# Fitting an antibody to a BrnT family toxin

The surface in question belongs to a bacterial BrnT family toxin. It runs across several strands and their neighbouring loops to a helix near the end of the chain, and the binder meant to cover it is an antibody Fv.

Target: MVYTKNKSFSFEWDNLKSEKNLKKHGVSFELAMTVFDDPWAWITTDEKHSTVTEVREWIVGLSDNGVLVVVFTKRLHGKVYRIISARAASRRERRIYEDFKKLSF

Starting design: VH: QVQLVQSGAEVKKPGSSVKVSCKASGYTFTSSLIHWVRQAPGQGLEWIGVIDIKELLIAYNQKFKGRATITADKSTSTAYMELSSLRSEDTAVYYCARSRSRISKDGGLFDVWGQGTLVTVSS VL: QIQLTQSPSSLSASVGDRVTITCSASSSNVDIYWYQQKPGKAPKAWIYKTSNLMSGVPSRFSGSGSGTDYTLTISSLQPEDFATYYCQQPKYPPTTFGGGTKVEIK

Predicted complex (target, then binder):
């Protein structure tokens, strides 16, 4: 399923994975998309789960409902973001998020 | 002598990618943030994004999300910026610049700049 | 994002003149840093947090301002001061720069 937001890039995901994620974590991938609009969000590579052909990344940022961790990969040279999983950020991850804002700006 | 030394000029075709390197020396690389800024010919400065080297955390200007990828290699004290899906408008000098902690009195200041890397995108 | 508007975009002045460059922010409660850039060179940090001169910057330079309006002043322009000067707000992402003010010596 493909979703377009702000027309600079679009989102996609597997509908069954989205349903499982909502059941397991209480987070819809529609909500997860909103993290990408947070100018304070930080991104890092998920080296453990990345392959040569699929680099997985984490974005941590403020969604329309709280700070989330969203796992994604880029497709089509960055024109498409594929959402793989999403969950609420832990207390430690929220602290890292707040601390990163201090270091950047 | 604190310095940032960038990779050489590149000529690229539209639709391709470029990866610019920025090698740091003369200070503790993990104590800093590395920013990427570009300047089109005759134009002003445009911020692309930043990496916190210690934690390898990255923030992007929304304009460049999806096309820019910022990374670093602590073992070689080198930061990288890759820009994909190049267009003629991406022709610019690309700079890396260091900033220190926001806790310091000069936090968020770009106090050391690389020499710049000209990227020319032409068909 | 915070827009910074510099004025003028360029100016010509004589050696010894007092020169003032302005930077207006679209929102208050920003910090303003200044950079000097000479042709073919990377920018150099010049003034941080409105009024603090970087080491090695001549005392003829000063910075002031508050709220939305900030200035860089050169009290007695010298030939080596011809350059483009950029303001920056580093506080709110994305960090943004003014459009620059080119200072030319007559």
């Amino acid at each position: 399923m493909v979703y377009t937001k702000n027309k600079s890039f679009s989102f996609e995901w597997d509908n069954l994975k989205s349903e499982k994620n909502l059941k397991k974590h209480g987070v819809s991938f529609e909500l997860a998309m909103t993290v990408f609009d947070d100018p304070w969000a930080w991104i890092t590579t998920d080296e453990k789960h990345s392959t040569v052909t699929e680099v997985r990344e984490w974005i941590v940022g403020l969604s329309d409902n709280g700070v989330l961790v969203v796992v994604f990969t880029k497709r089509l040279h960055g024109k498409v973001y594929r959402i793989i999983s999403a969950r609420a950020a832990s207390r430690r991850e929220r602290r890292i998020y707040e601390d990163f804002k201090k270091l950047s700006f | 002598q604190v310095q940032l030394v960038q990779s050489g000029a590149e000529v690229k075709k539209p639709g391709s990618s470029v990866k610019v390197s920025c090698k740091a020396s003369g200070y503790t690389f993990t104590s800093s943030l590395i920013h990427w800024v570009r300047q089109a010919p005759g134009q002003g400065l445009e911020w692309i994004g930043v990496i916190d080297i210690k934690e390898l955390l990255i923030a992007y200007n929304q304009k460049f999300k999806g096309r820019a990828t910022i990374t670093a290699d602590k073992s070689t004290s080198t930061a990288y910026m890759e820009l994909s899906s190049l267009r003629s408008e991406d022709t610019a000098v690309y700079y890396c610049a260091r900033s220190r902690s926001r806790i310091s009195k000069d936090g968020g200041l770009f106090d050391v700049w690389g020499q710049g890397t000209l990227v020319t995108v032409s068909s | 994002q915070i827009q910074l508007t510099q004025s003028p975009s360029s100016l010509s002045a004589s050696v010894g003149d007092r020169v003032t460059i302005t930077c207006s922010a679209s929102s208050s409660n920003v910090d303003i840093y200044w950079y000097q850039q000479k042709p073919g060179k990377a920018p150099k940090a010049w003034i941080y947090k409105t009024s603090n001169l970087m080491s090695g910057v001549p005392s003829r330079f000063s910075g002031s301002g508050s709220g939305t309006d900030y200035t860089l002043t050169i009290s007695s322009l010298q030939p080596e001061d011809f350059a483009t000067y950029y303001c920056q707000q580093p506080k709110y992402p994305p960090t943004t720069f003014g459009g620059g003010t080119k200072v030319e010596i007559k």

Every structure and binding effect here is a computed estimate, presumably reasonable but never measured. Numbering is sequential along each chain. Binder residues are marked VH or VL, and all others belong to the target. Each variant is built on the current lead, initially the starting design, and its substitutions are kept only if it ranks higher.

## CDR-H2 and neighbouring CDR-L3

Problem: With phenylalanine in place of VH Leu57 and proline in place of VH Ala59, is binding predicted to tighten?

Solution: No, predicted binding is weaker. Neither design docks convincingly, so contacts cannot explain the difference.

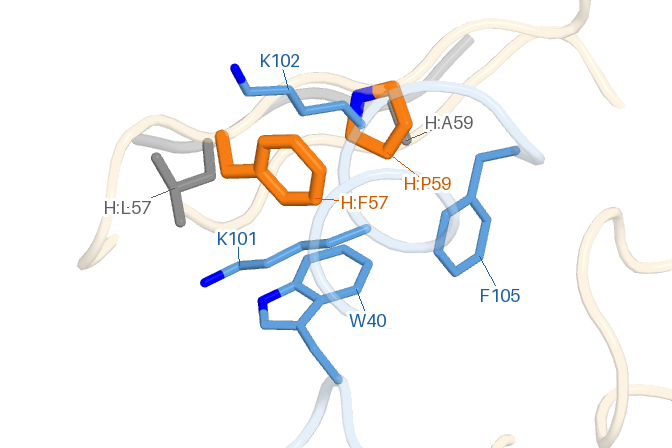
Phenylalanine in place of VH Leu57 and proline in place of VH Ala59, overlaid near target Trp40 and Phe105, with old side chains gray, new ones orange and target residues blue. These views use one predicted model apiece and draw its polar contacts as dashes; a bond that most other predictions lack is treated as absent in the text.

Problem: Does tryptophan in place of VH Ile58 make modelled binding better or worse?

Solution: Worse; modelled binding drops. The antibody's placement remains uncertain, and so does the cause.

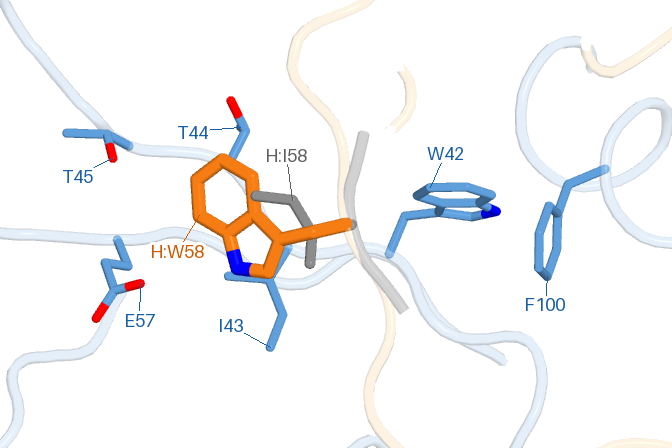
Tryptophan in place of VH Ile58, with target Trp42, Ile43 and Thr44.

Problem: What is the predicted effect of arginine in place of VH Glu55?

Solution: Improvement, and a large one. This variant becomes the current lead, and the antibody now has a well-defined position. VH Arg55 only grazes target Thr44, Asp99 and Leu103, so the gain may come from removing a negative charge near the acidic Asp99.

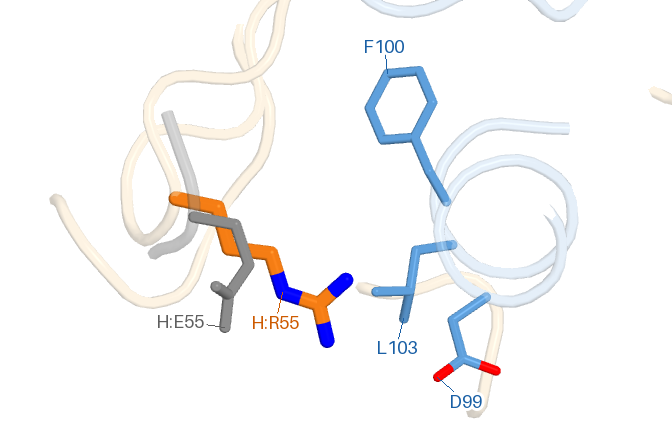
Arginine in place of VH Glu55, with target Asp99, Phe100 and Leu103.

Problem: Should tryptophan in place of VH Val50, with phenylalanine in place of VL Lys91, give tighter binding?

Solution: No, computed binding is far weaker. Both original residues brush target Phe105, and VH Val50 also brushes Ser104. The variant has no reliable placement, perhaps because there is too little room for the added rings.

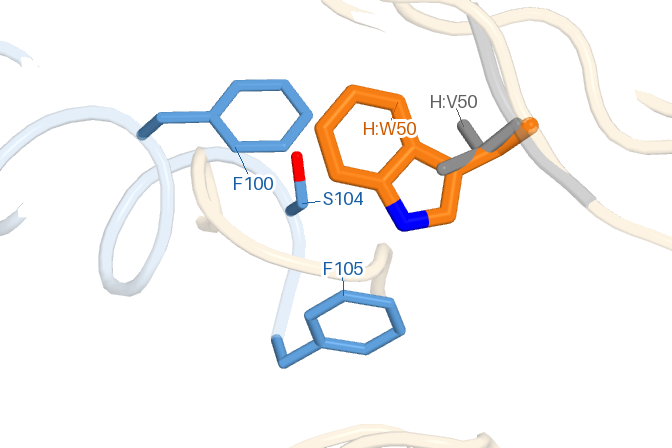
Tryptophan in place of VH Val50, overlaid near target Phe100, Ser104 and Phe105.

Problem: Is the prediction better or worse with glutamine in place of VH Leu56 and valine in place of VL Pro93?

Solution: Much worse. In the current lead, the VH Leu56 backbone hydrogen-bonds to target Thr44, while VL Pro93 nestles against Pro39, Trp40 and Phe105. Docking becomes uncertain, and either substitution could be responsible.

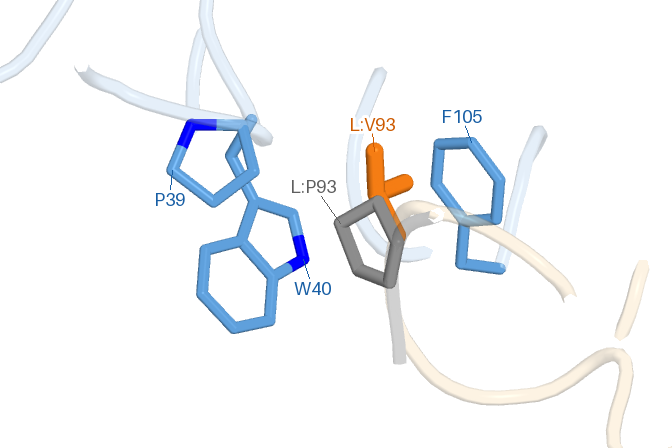
Valine in place of VL Pro93, overlaid near target Pro39, Trp40 and Phe105.

Problem: What word sums up phenylalanine in place of VH Ala59?

Solution: Decline, a steep one, in predicted binding. The alanine's methyl group rests against target Phe100. A whole ring probably overfills that space, which would explain why the antibody no longer settles into place.

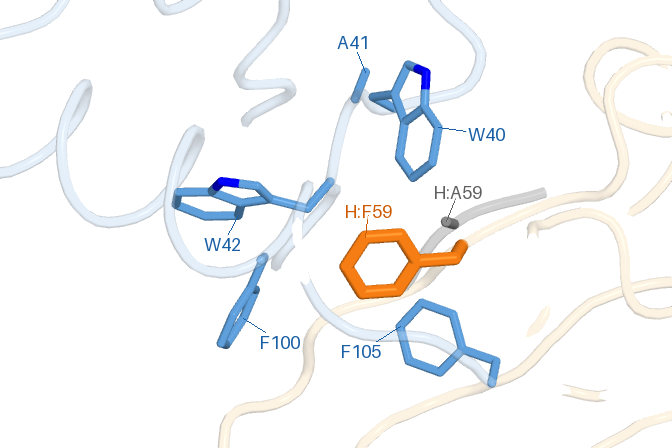
Phenylalanine in place of VH Ala59, with target Trp40, Trp42 and Phe100.

## The loops around the target's C-terminal end

Problem: Do methionine in place of VH Arg55 and tyrosine in place of VH Arg102 tighten modelled binding?

Solution: No, it is predicted to be far weaker. VH Arg102, in CDR-H3, lies along target Lys102 through Phe105, pairing backbones with Leu103 and hydrogen-bonding to the Phe105 backbone. Tyrosine keeps only the packing against Lys102 and Leu103, while methionine skims Thr44 and Ile96. VH Leu33 also loses Ser104, and VH Gly66 its hydrogen bond to Tyr81. The missing bonds probably matter, though the two substitutions cannot be separated.

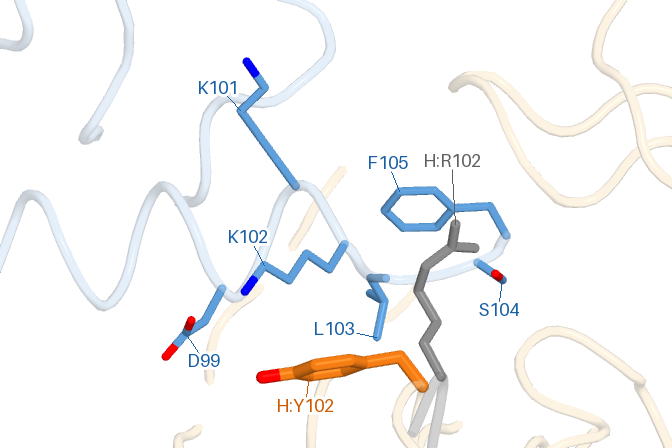
Tyrosine in place of VH Arg102, with target Lys102, Leu103, Ser104 and Phe105.

Problem: Would tyrosine in place of VH Asp52, with glutamate in place of VL Pro90, help or hurt?

Solution: Hurt; expected binding falls sharply. VH Asp52 sits against target Phe100, and VL Pro90 just reaches Phe105. The variant lacks a dependable fit, possibly from crowding at the first ring or from placing a charge beside the second.

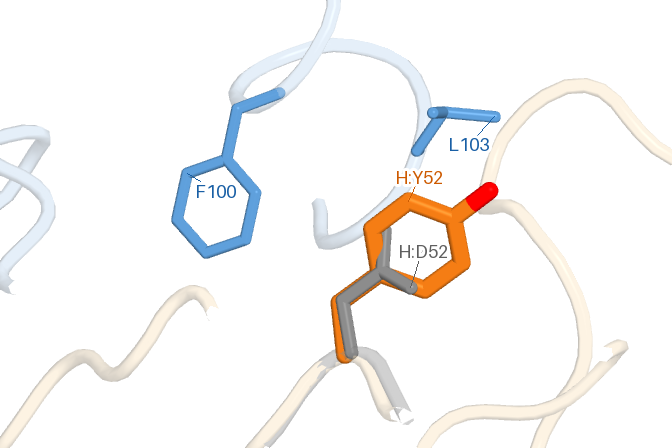
Tyrosine in place of VH Asp52, overlaid near target Phe100 and Leu103.

Problem: In brief, what follows from phenylalanine in place of VH Leu33 and histidine in place of VL Pro90?

Solution: A large predicted improvement, and both join the current lead. In CDR-H1, VH Phe33 covers target Leu103 and Ser104, where leucine meets only Ser104. VL His90 turns a glancing contact with Phe105 into close packing, and VH Ile103 takes over Lys102 from VH Arg102. Fuller packing around the target's tail plausibly explains the gain, with credit going to the pair.

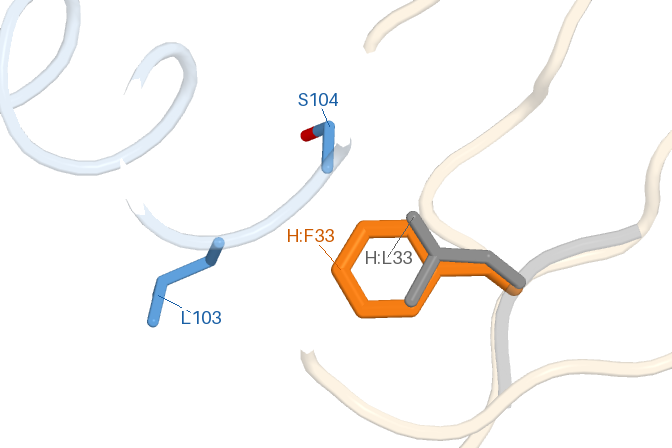
Phenylalanine in place of VH Leu33, with target Leu103 and Ser104.

Problem: Is leucine in place of VL Pro93 expected to strengthen binding?

Solution: No, modelled binding is much weaker. Proline fits against target Pro39, Trp40 and Phe105, whereas leucine leaves the docking unresolved. Proline's compact ring often stacks well on aromatic side chains and also restrains the backbone, so hydrophobicity alone seems insufficient here. The earlier valine variant fits that reading.

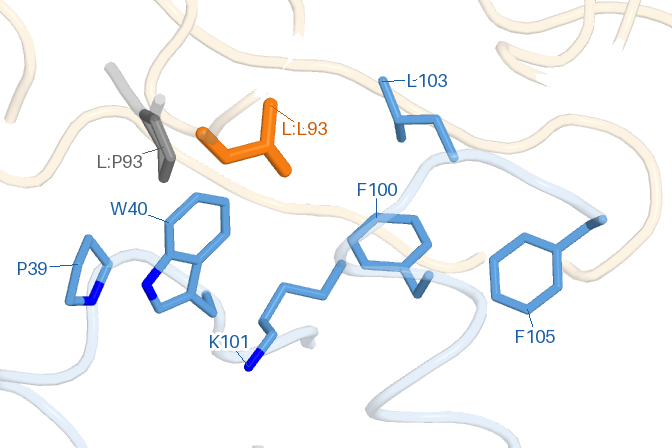
Leucine in place of VL Pro93, with target Pro39, Trp40 and Phe105.

Problem: Does methionine in place of VL His90 fare better or worse than the current lead?

Solution: Neither; predicted binding is about the same, so histidine stays. Both side chains lean on target Phe105, suggesting that either can fill the space. Elsewhere, VH Ser101 gains Leu103, and VH Arg102 adds hydrogen bonds to the Lys101 and Lys102 backbones. In exchange, VH Arg102 loses its packing against Ser104, VH Ile103 against Lys102, and VL Tyr92 against Trp40.

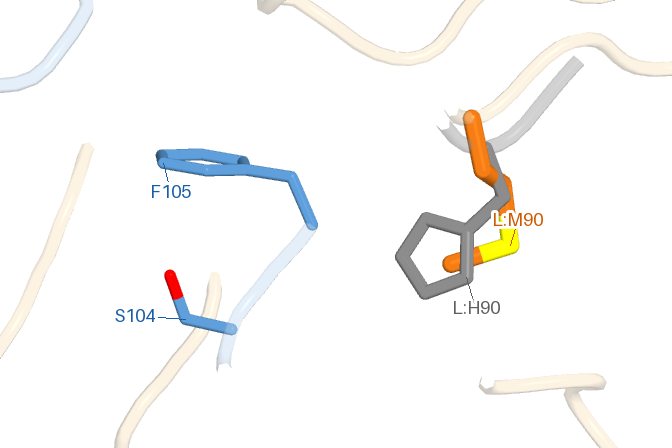
Methionine in place of VL His90, with target Ser104 and Phe105.

## The VH loops along the target's helix

Problem: What is the short verdict on leucine in place of VH Asp52?

Solution: A large decline in computed binding. Aspartate makes only light contact with target Phe100 in the current lead, yet with leucine no clear binding position emerges. That contact does not explain the loss; the small polar side chain may help shape CDR-H2.

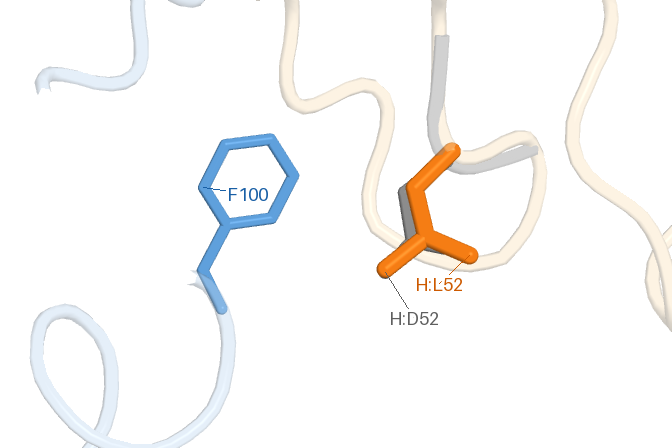
Leucine in place of VH Asp52, with target Phe100.

Problem: With valine in place of VH Arg102 and leucine in place of VL Pro93, should the antibody hold on more tightly?

Solution: No, predicted binding is far weaker. Valine keeps none of arginine's contacts with target Leu103 through Phe105, and leucine merely brushes Trp40. The antibody shifts, separating VH Phe33 from Ser104, VH Trp47 from Phe105, and VH Ser84 from the His77 backbone. Since the leucine is damaging alone, valine's share is unclear.

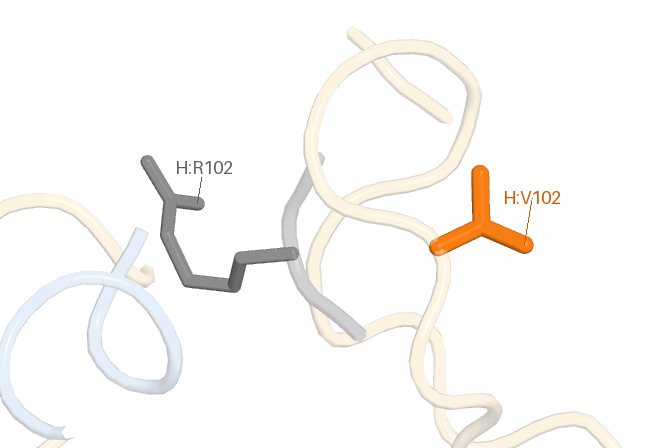
Valine in place of VH Arg102, shown as an overlay, with no target residue near enough to draw.

Problem: Do serine in place of VH Phe33 and tyrosine in place of VH Leu57 raise or lower expected affinity?

Solution: Expected affinity drops steeply. VH Phe33 covers target Leu103 and Ser104, while VH Leu57 tucks against Trp42, Thr44 and Phe100. The variant cannot be placed reliably. Serine may leave a gap, tyrosine may crowd its site, or both.

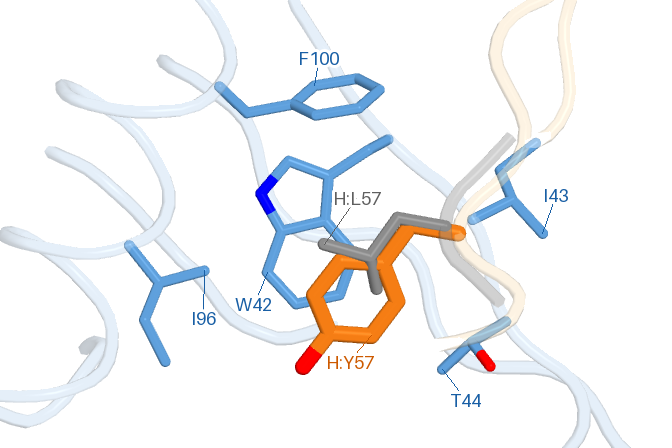
Tyrosine in place of VH Leu57, with target Trp42, Thr44 and Phe100.

Problem: Which word describes glycine in place of VH Ser32 together with serine in place of VH Ile103?

Solution: Improvement, by prediction, making this the current lead. VH position 32 has no lasting target contact either way. VH Ser103 only skims target Leu103, giving up isoleucine's packing against Lys102 and Leu103, while VH Asp52 settles against Phe100. The loops may sit more comfortably, but the contacts offer no clear explanation.

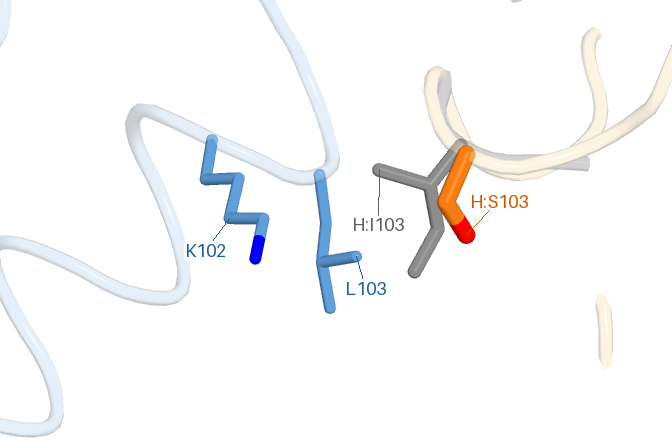
Serine in place of VH Ile103, with target Lys102 and Leu103.

## The whole interface

The best design carries VH Gly32, VH Phe33, VH Arg55, VH Ser103 and VL His90. It is predicted to bind far better than the start, with a confidently modelled interface.

Final design: VH: QVQLVQSGAEVKKPGSSVKVSCKASGYTFTSGFIHWVRQAPGQGLEWIGVIDIKRLLIAYNQKFKGRATITADKSTSTAYMELSSLRSEDTAVYYCARSRSRSSKDGGLFDVWGQGTLVTVSS VL: QIQLTQSPSSLSASVGDRVTITCSASSSNVDIYWYQQKPGKAPKAWIYKTSNLMSGVPSRFSGSGSGTDYTLTISSLQPEDFATYYCQQHKYPPTTFGGGTKVEIK

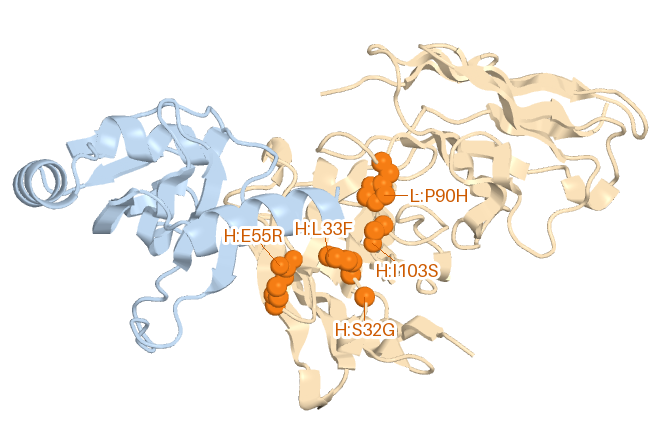
The final complex, with the target pale blue, the binder pale orange and side chains that differ from the start as orange spheres.

The predictions favor a binder that wraps the target's tail. That means an aromatic ring at VH 33 against Leu103 and Ser104, and arginine at VH 102 for packing and hydrogen bonds. Around Phe105, it means VH Trp47, proline at VL 93, and histidine or methionine at VL 90.

Beside target Phe100, they favor aspartate at VH 52, leucine at VH 57 and a small alanine at VH 59, with arginine preferred to glutamate at VH 55 near Asp99. The backbones of VH Leu56 and VH Ile58 hydrogen-bond to Thr44 and Ile43. Framework residues VH Gln62, VH Lys65, VH Gly66 and VH Thr69 add bonds to Phe36, Tyr81 and Lys74, though no variant tests them.

The changes to avoid, on these predictions, are extra bulk in CDR-H2, replacement of VL Pro93 and, less certainly, loss of VH Arg102.